The target was a DUF6673 domain-containing protein from Anaerotruncus.

Target sequence: MVKKFEFGSSRLDLDIAGNTFSISVADAGLAERLSRFGEEAIERSQNIRESEDVARQLAEACDFCDRTLDGVLGGGASEKIFSGREKDLFERIEVMNFLIDEINAFRAERLQKYSPNRAARRVKK

Starting nanobody, numbered sequentially: QVQLVESGGALVQPGGSLRLSCAASGFSVIFFRMRWYRQAPGKEREWVAGMGPLDGGTSYEDSVKGRFTISRDDARNTVYLQMNSLKPEDTAVYYCNVNVALNYWGQGTQVTVSS

Here is the predicted structure of the unmutated complex.
Amino acid sequence: MVKKFEFGSSRLDLDIAGNTFSISVADAGLAERLSRFGEEAIERSQNIRESEDVARQLAEACDFCDRTLDGVLGGGASEKIFSGREKDLFERIEVMNFLIDEINAFRAERLQKYSPNRAARRVKK
Amino acid sequence: QVQLVESGGALVQPGGSLRLSCAASGFSVIFFRMRWYRQAPGKEREWVAGMGPLDGGTSYEDSVKGRFTISRDDARNTVYLQMNSLKPEDTAVYYCNVNVALNYWGQGTQVTVSS
């Protein structure tokens, strides 16, 4: 009897605003990119709160979100997602939250394959 | 530097009300999904309520719907949990949470519902 090992999929498929994307959640660069996004997003949110140039800070925050989306989902992703829409930070925050939640949920599901009694609960909200 | 500080936990009688506060610093709460969790002795931490960024709406765990209300004061950078019709089963340490690729937690505030 031959013992087999087969690799499970590390790819997460997403539909965002009618656009499809496929990413590898096993990529160490993804984890590092998301961590840096979180740290910078926190700093930017404080700067917006304390800034007298709110319009500039909001526009720069939009550009930052777009660069992060393009880095995670692939070049041109932000243009596809926001095609025909105004530069709106709130929409970008919603998309980033969706993306982060789905990545975390997918990672939790992969961990559950090896330790179902100890698997982390999915974060949906 | 991100910090979440919960307050308002107390001993209350069944049927009573309590308002918890989560004062945030180092970031602006309006831009992130803010959540309340609770942990009773010997149990896993469980989600209680959430508030999406901006006007993204609120959500509640089934056992607290209609009794608990999450809200936000943007000027004070503070999130609240109004808890009404409290039951002994609501006894727990309550935690404020924000997740932006990393989870940030407060120290917790103890709520005890007892006669």

All structures and binding effects here came from computation rather than measurement.

The first design changed the binder's leucine 54 to isoleucine and leucine 102 to asparagine. Leu54, in CDR2, had rested against target Phe90, while Leu102, in CDR3, had no lasting contact. The pair was predicted to be beneficial and became the current lead. Ile54 reached Ile93 as well as Phe90, and Asn102 grazed target Ser35. Either the altered fit at 54 or a polar group near the serine could have helped.

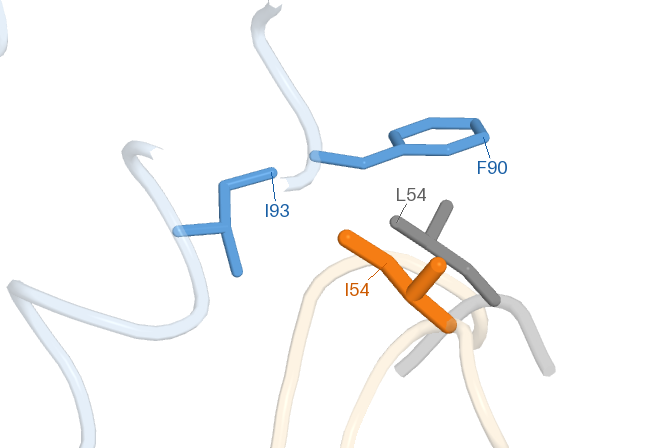
Leucine 54 to isoleucine beside target Phe90 and Ile93, with the old side chain gray, the new one orange and target residues blue. These views use one predicted model apiece and draw its polar contacts as dashes; some don't hold up in repeat predictions, and the text doesn't count them.

Next came serine 28 to proline and isoleucine 54 back to leucine. Ser28, in CDR1, had lain against target Ser45 and hydrogen-bonded to it through the backbone; Ile54 had touched Phe90 and Ile93. This design came out far behind in the prediction, with no reliable binding arrangement. Since the starting binder had accommodated Leu54, suspicion fell on proline, which restricts the backbone and lacks an amide hydrogen.

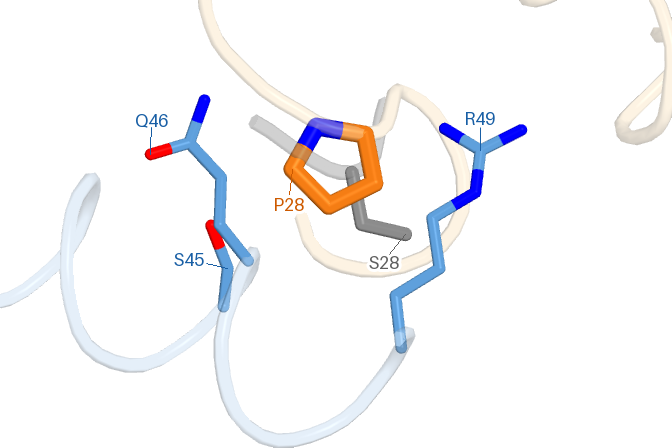
Serine 28 to proline, with target Ser45, Gln46 and Arg49.

Serine 28 to glutamine was paired with valine 100 to alanine, altering both the Ser45 contact and a CDR3 residue seated on target Phe37 and Gly38. The swaps were predicted to be strongly deleterious, and the binder's position became uncertain. Glutamine may have been too long, or alanine too short to fill the space over the glycine.

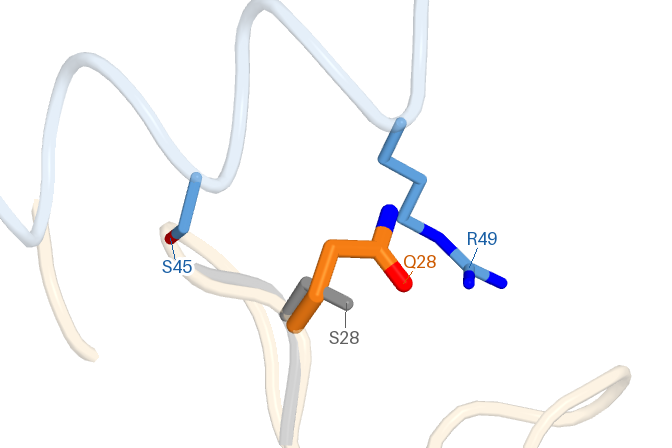
Serine 28 to glutamine, overlaid on the earlier pose, near target Ser45 and Arg49.

Another design changed arginine 33 to lysine and alanine 101 to arginine. Arg33, in CDR1, had formed a salt bridge with target Asp101, and the binder's Ala101, in CDR3, had touched Leu34. The prediction put it far behind, without a dependable complex. Lysine kept the charge but lacked arginine's broad hydrogen-bonding head, while a long, charged residue at 101 may have suited the nonpolar leucine poorly.

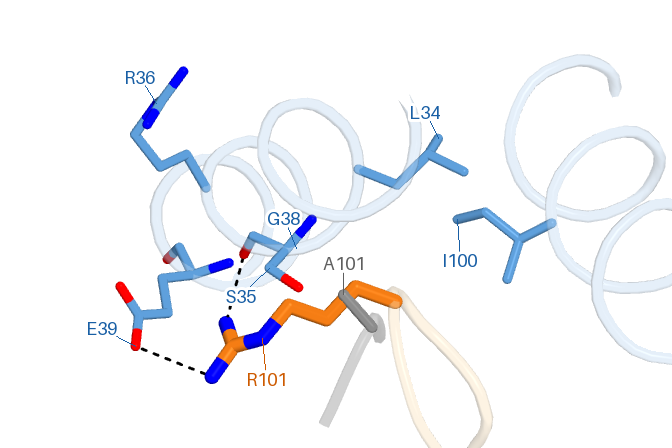
Alanine 101 to arginine among target Leu34, Ser35, Arg36, Gly38, Glu39 and Ile100.

Within CDR2, proline 53 to valine accompanied aspartate 55 to arginine. Pro53 had contacted target Ile93 and Asn97; Asp55 had no regular partner. This design came out far ahead in the prediction and became the current lead. Val53 settled against Phe90 and Ile93, binder Arg33 picked up Asn97, and Ile54 traded Ile93 for Glu94. Valine plausibly suited the hydrophobic patch and let the loop readjust. Arg55 made no steady contact, though its charge reversal could also have contributed.

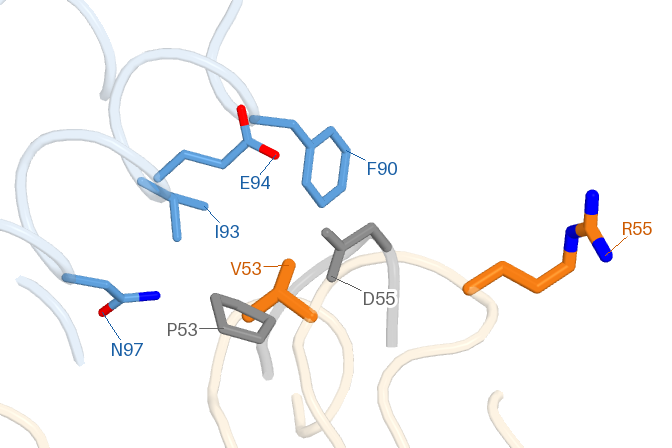
Proline 53 to valine and aspartate 55 to arginine, with target Phe90, Ile93, Glu94 and Asn97.

The following swaps were arginine 35 to phenylalanine and isoleucine 54 to glutamate. By then Arg35, in CDR1, only brushed target Val123 and Lys125, and Ile54 lay against Glu94. Together they were predicted to be beneficial, and both entered the current lead. Glu54 leaned on Phe90, while Phe35 had no persistent target contact. These contacts did not explain the gain.

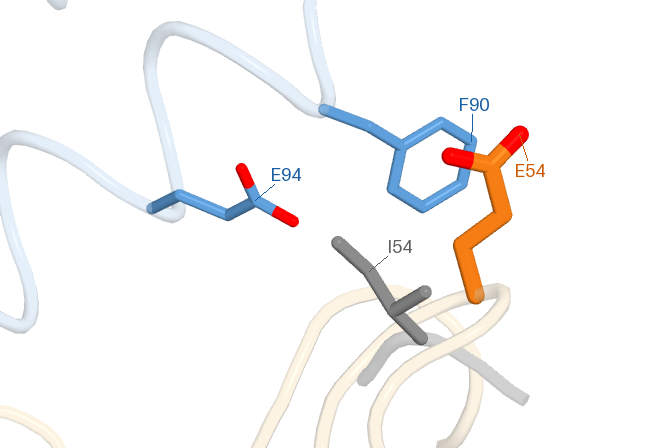
Isoleucine 54 to glutamate, near target Phe90 and Glu94.

Glutamate 54 to phenylalanine was combined with tyrosine 104 to arginine. Glu54 had touched target Phe90, and Tyr104, in CDR3, had covered Ile42. The design came out behind in the prediction. Phe54 still met Phe90, Arg104 formed a salt bridge with Glu39, and binder Asn99 gained a hydrogen bond to Asn117. However, binder Phe31 lost Leu58, and Asn102 lost a bond to the backbone of target Ser35. The new polar links apparently did not repay these losses and the removal of the ring from Ile42.

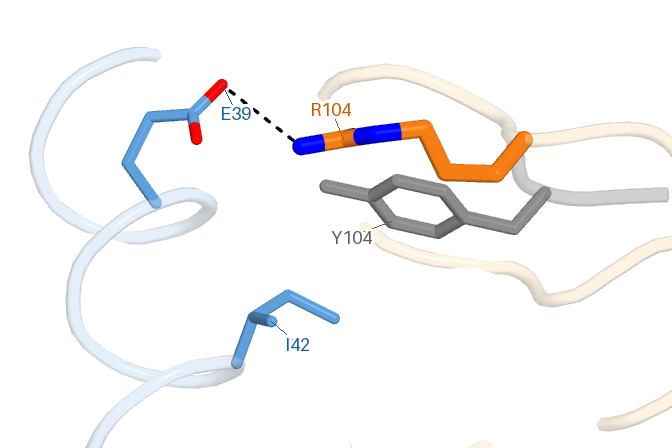
Tyrosine 104 to arginine, with target Glu39 and Ile42.

One design made isoleucine 30 to arginine and valine 53 to isoleucine. Ile30, in CDR1, had only skimmed target Phe90, whereas Val53 had sat against Phe90 and Ile93. The combination was predicted to be neutral, so the current lead stayed. Arg30 made fuller contact with Phe90, and Ile53 kept valine's partners while adding a backbone-to-backbone hydrogen bond with Lys125. Position 53 seemed to tolerate a slightly larger branched residue, unless the swaps offset each other.

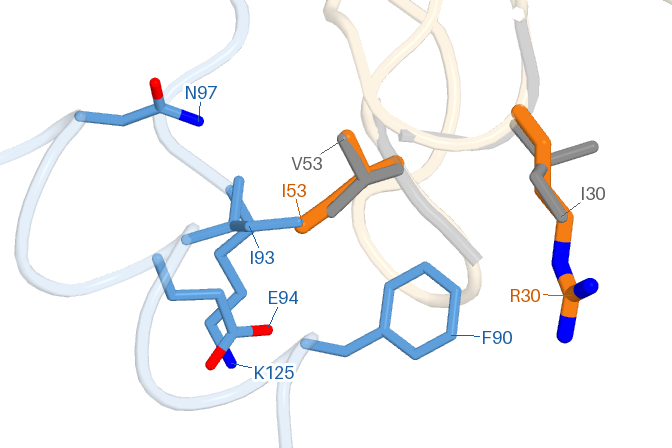
Valine 53 to isoleucine and isoleucine 30 to arginine, with target Phe90, Ile93, Glu94, Asn97 and Lys125.

In CDR1, phenylalanine 27 to serine joined serine 28 to glutamine. Phe27 had touched target Ile42 and Ser28 had touched Ser45 and Arg49, with backbone hydrogen bonds to Gln46 and Ser45, respectively. The predicted effect was strongly deleterious. Those contacts survived, and Gln28 added a bond to Gln46, but binder Phe31 lost Leu58 and framework residues Asp74 and Ala75 lost their backbone bonds to Arg49. Removing the ring or lengthening residue 28 may have shifted the loop and its neighbors.

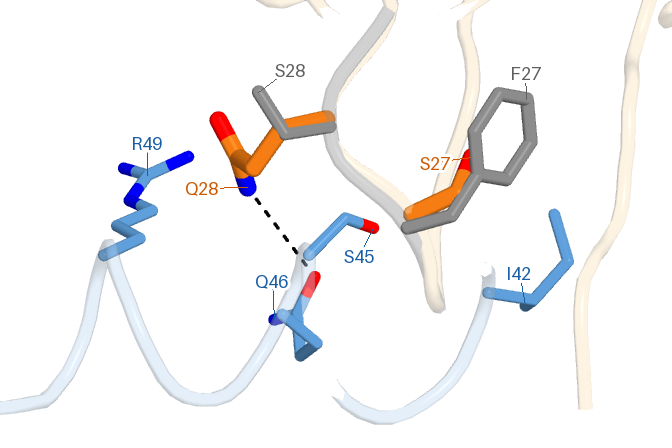
Serine 28 to glutamine and phenylalanine 27 to serine, with target Ile42, Ser45, Gln46 and Arg49.

Phenylalanine 32 to tyrosine came with arginine 33 to tyrosine. Phe32, in CDR1, had nestled against target Ala41, Ile42 and Ser45, while Arg33 had touched Asn97 and paired with Asp101. This design fell far behind in the prediction and could not be placed reliably. Tyr33 could not form the salt bridge, and the added hydroxyl at 32 may have crowded the helix.

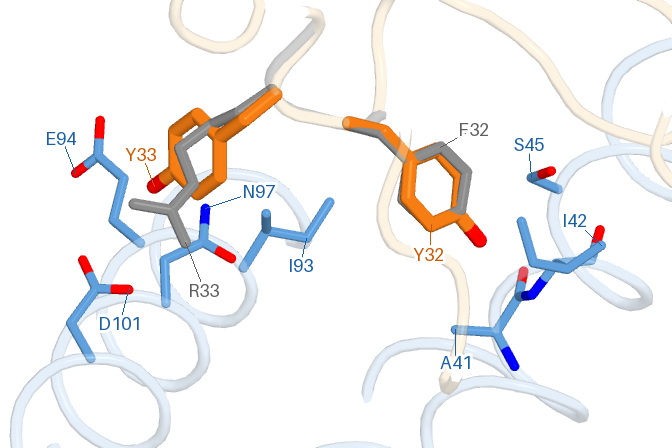
Arginine 33 and phenylalanine 32 each changed to tyrosine, overlaid on the earlier pose, with target Ala41, Ile42, Ser45, Ile93, Glu94, Asn97 and Asp101.

Then came phenylalanine 31 to histidine and valine 100 to asparagine. Phe31, in CDR1, had lodged among target Ser45, Ile48, Leu58, Leu89, Phe90 and Ile93, and Val100 had rested on Gly38. The pair was predicted to be highly deleterious, and no trustworthy complex emerged. Both swaps put polar groups where nonpolar ones had fitted, which was probably especially costly in the greasy pocket around 31.

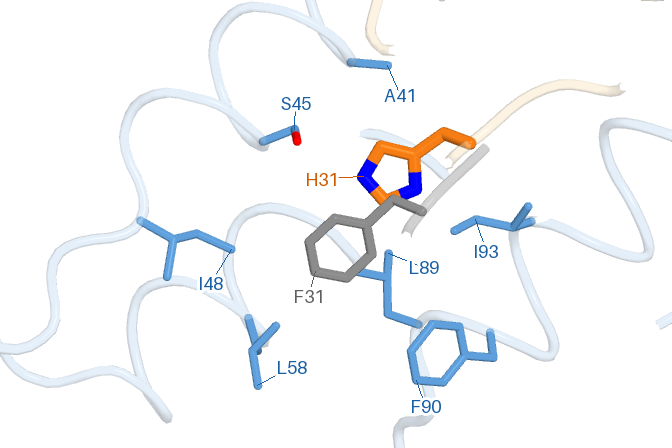
Phenylalanine 31 to histidine among target Ala41, Ser45, Ile48, Leu58, Leu89, Phe90 and Ile93.

A further design carried phenylalanine 35 to glutamine and asparagine 102 to histidine. Phe35 had no regular partner, but Asn102 had hydrogen-bonded to both the backbone and side chain of target Ser35. It came out behind in the prediction. Neither new residue held a steady contact, suggesting that histidine could not reproduce the amide's bonding geometry, although an indirect effect at binder position 35 remained possible.

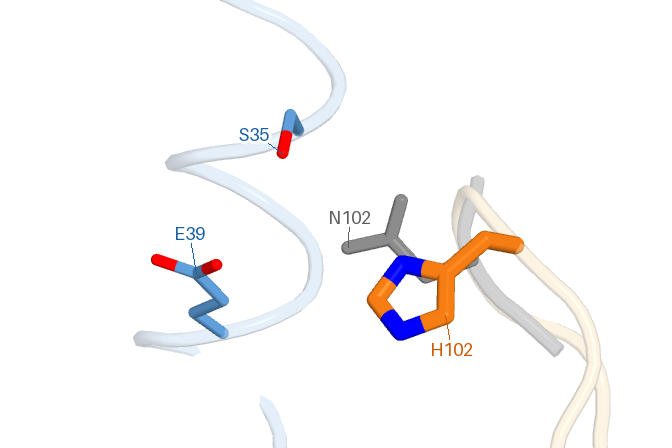
Asparagine 102 to histidine, near target Ser35 and Glu39.

Glycine 26 to valine was tried with valine 53 to tryptophan. Gly26, in CDR1, had lightly touched target Ile42 and Gln46, and Val53 had met Phe90 and Ile93. The prediction placed this design far behind. Val26 additionally grazed Arg49, and Trp53 spread onto Glu94 and Asn97. Meanwhile, Asp74 and Ala75 lost their bonds to Arg49, and Asn102 lost its bond to the Ser35 backbone. The added bulk may have levered the binder out of position.

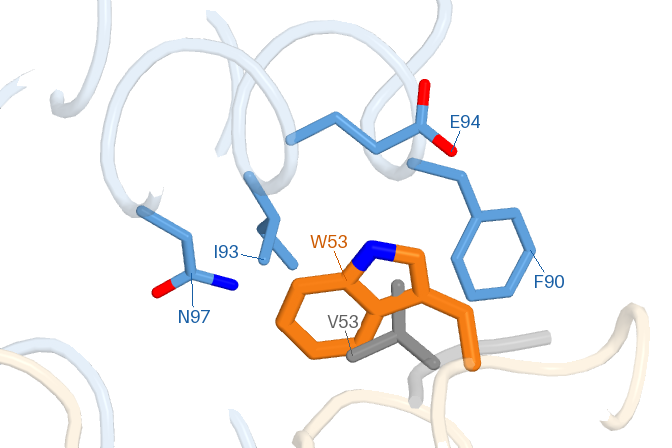
Valine 53 to tryptophan, with target Phe90, Ile93, Glu94 and Asn97.

Phenylalanine 27 to aspartate and glutamate 54 to arginine were made together. Phe27 had engaged target Ile42 and, through a backbone bond, Gln46; Glu54 had touched Phe90. A large deleterious effect was predicted, with the binding arrangement left in doubt. A carboxylate beside Ile42 was a plausible cause, though the charge reversal at 54 could have shared the blame.

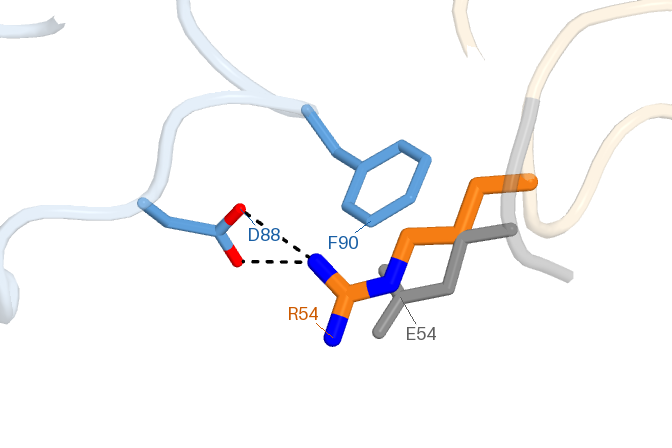
Glutamate 54 to arginine, near target Asp88 and Phe90.

Phenylalanine 32 to leucine was coupled with arginine 33 to lysine. The old ring had covered target Ala41, Ile42 and Ser45, and the arginine had engaged Asn97 and Asp101. This design came out far behind in the prediction. Lys33 kept both partners, including the salt bridge, but Leu32 only brushed Ile42 and Ser45, and Asn102 lost a hydrogen bond to Ser35. Leucine probably underfilled the site, although lysine was not cleared of a role.

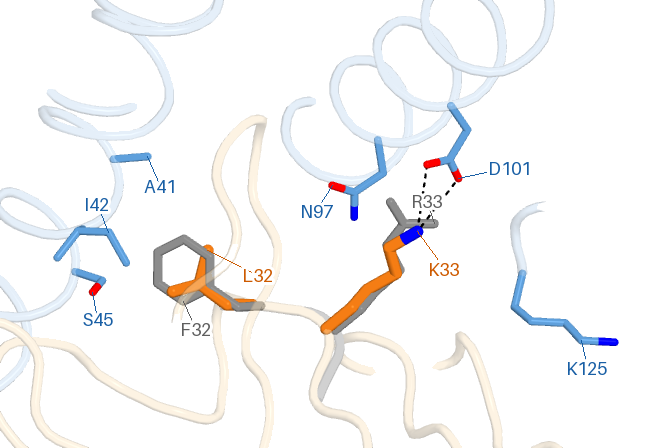
Arginine 33 to lysine and phenylalanine 32 to leucine, with target Ala41, Ile42, Ser45, Asn97, Asp101 and Lys125.

Isoleucine 30 to leucine went with alanine 101 to leucine. Ile30 had skimmed target Phe90, and Ala101 had sat against Leu34. The swaps were predicted to be deleterious. Leu30 pressed against Phe90 and Leu101 additionally reached target Ile100, but Asn102 lost its hydrogen bonds to Ser35. The larger residue at 101 may have displaced its neighbor.

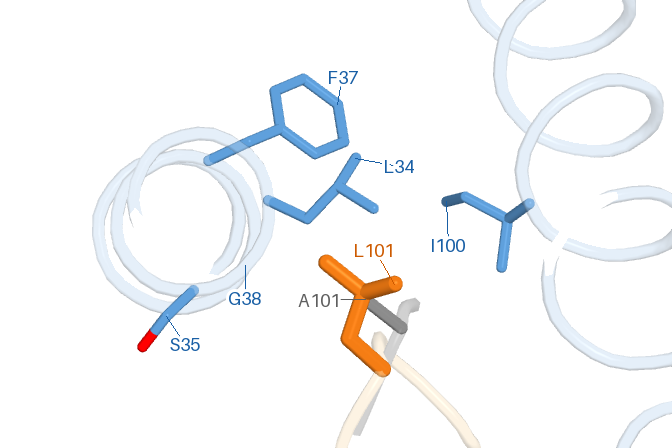
Alanine 101 to leucine among target Leu34, Ser35, Phe37, Gly38 and Ile100.

The best design overall carried Phe35, Val53, Glu54, Arg55 and Asn102. It came out far ahead of the start in the prediction, with a confidently modelled interface.

Final sequence: QVQLVESGGALVQPGGSLRLSCAASGFSVIFFRMFWYRQAPGKEREWVAGMGVERGGTSYEDSVKGRFTISRDDARNTVYLQMNSLKPEDTAVYYCNVNVANNYWGQGTQVTVSS

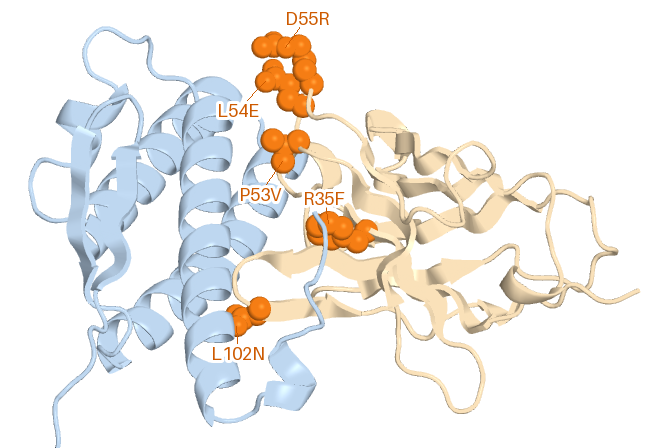
The whole final complex, with the target pale blue, the binder pale orange and side chains that differ from the start as orange spheres.

Since swaps came in pairs, the preferences at single positions remained inferences. The predictions favored phenylalanines at binder positions 27, 31 and 32, with Phe31 in the target's hydrophobic pocket and the others, alongside Tyr104, against Ile42. They favored a small serine at 28, arginine at 33 facing Asp101, and valine or isoleucine at 53 against Phe90 and Ile93. In CDR3, they favored valine at 100 over Gly38, alanine at 101 beside Leu34, and asparagine at 102 bonding to Ser35.

The predictions argued against polar replacements at nonpolar contacts, proline at 28, and much added bulk at 53 or 101. New contacts offered no predicted advantage when they came with the loss of the framework's bonds to target Arg49 or the CDR3 bonds to target Ser35.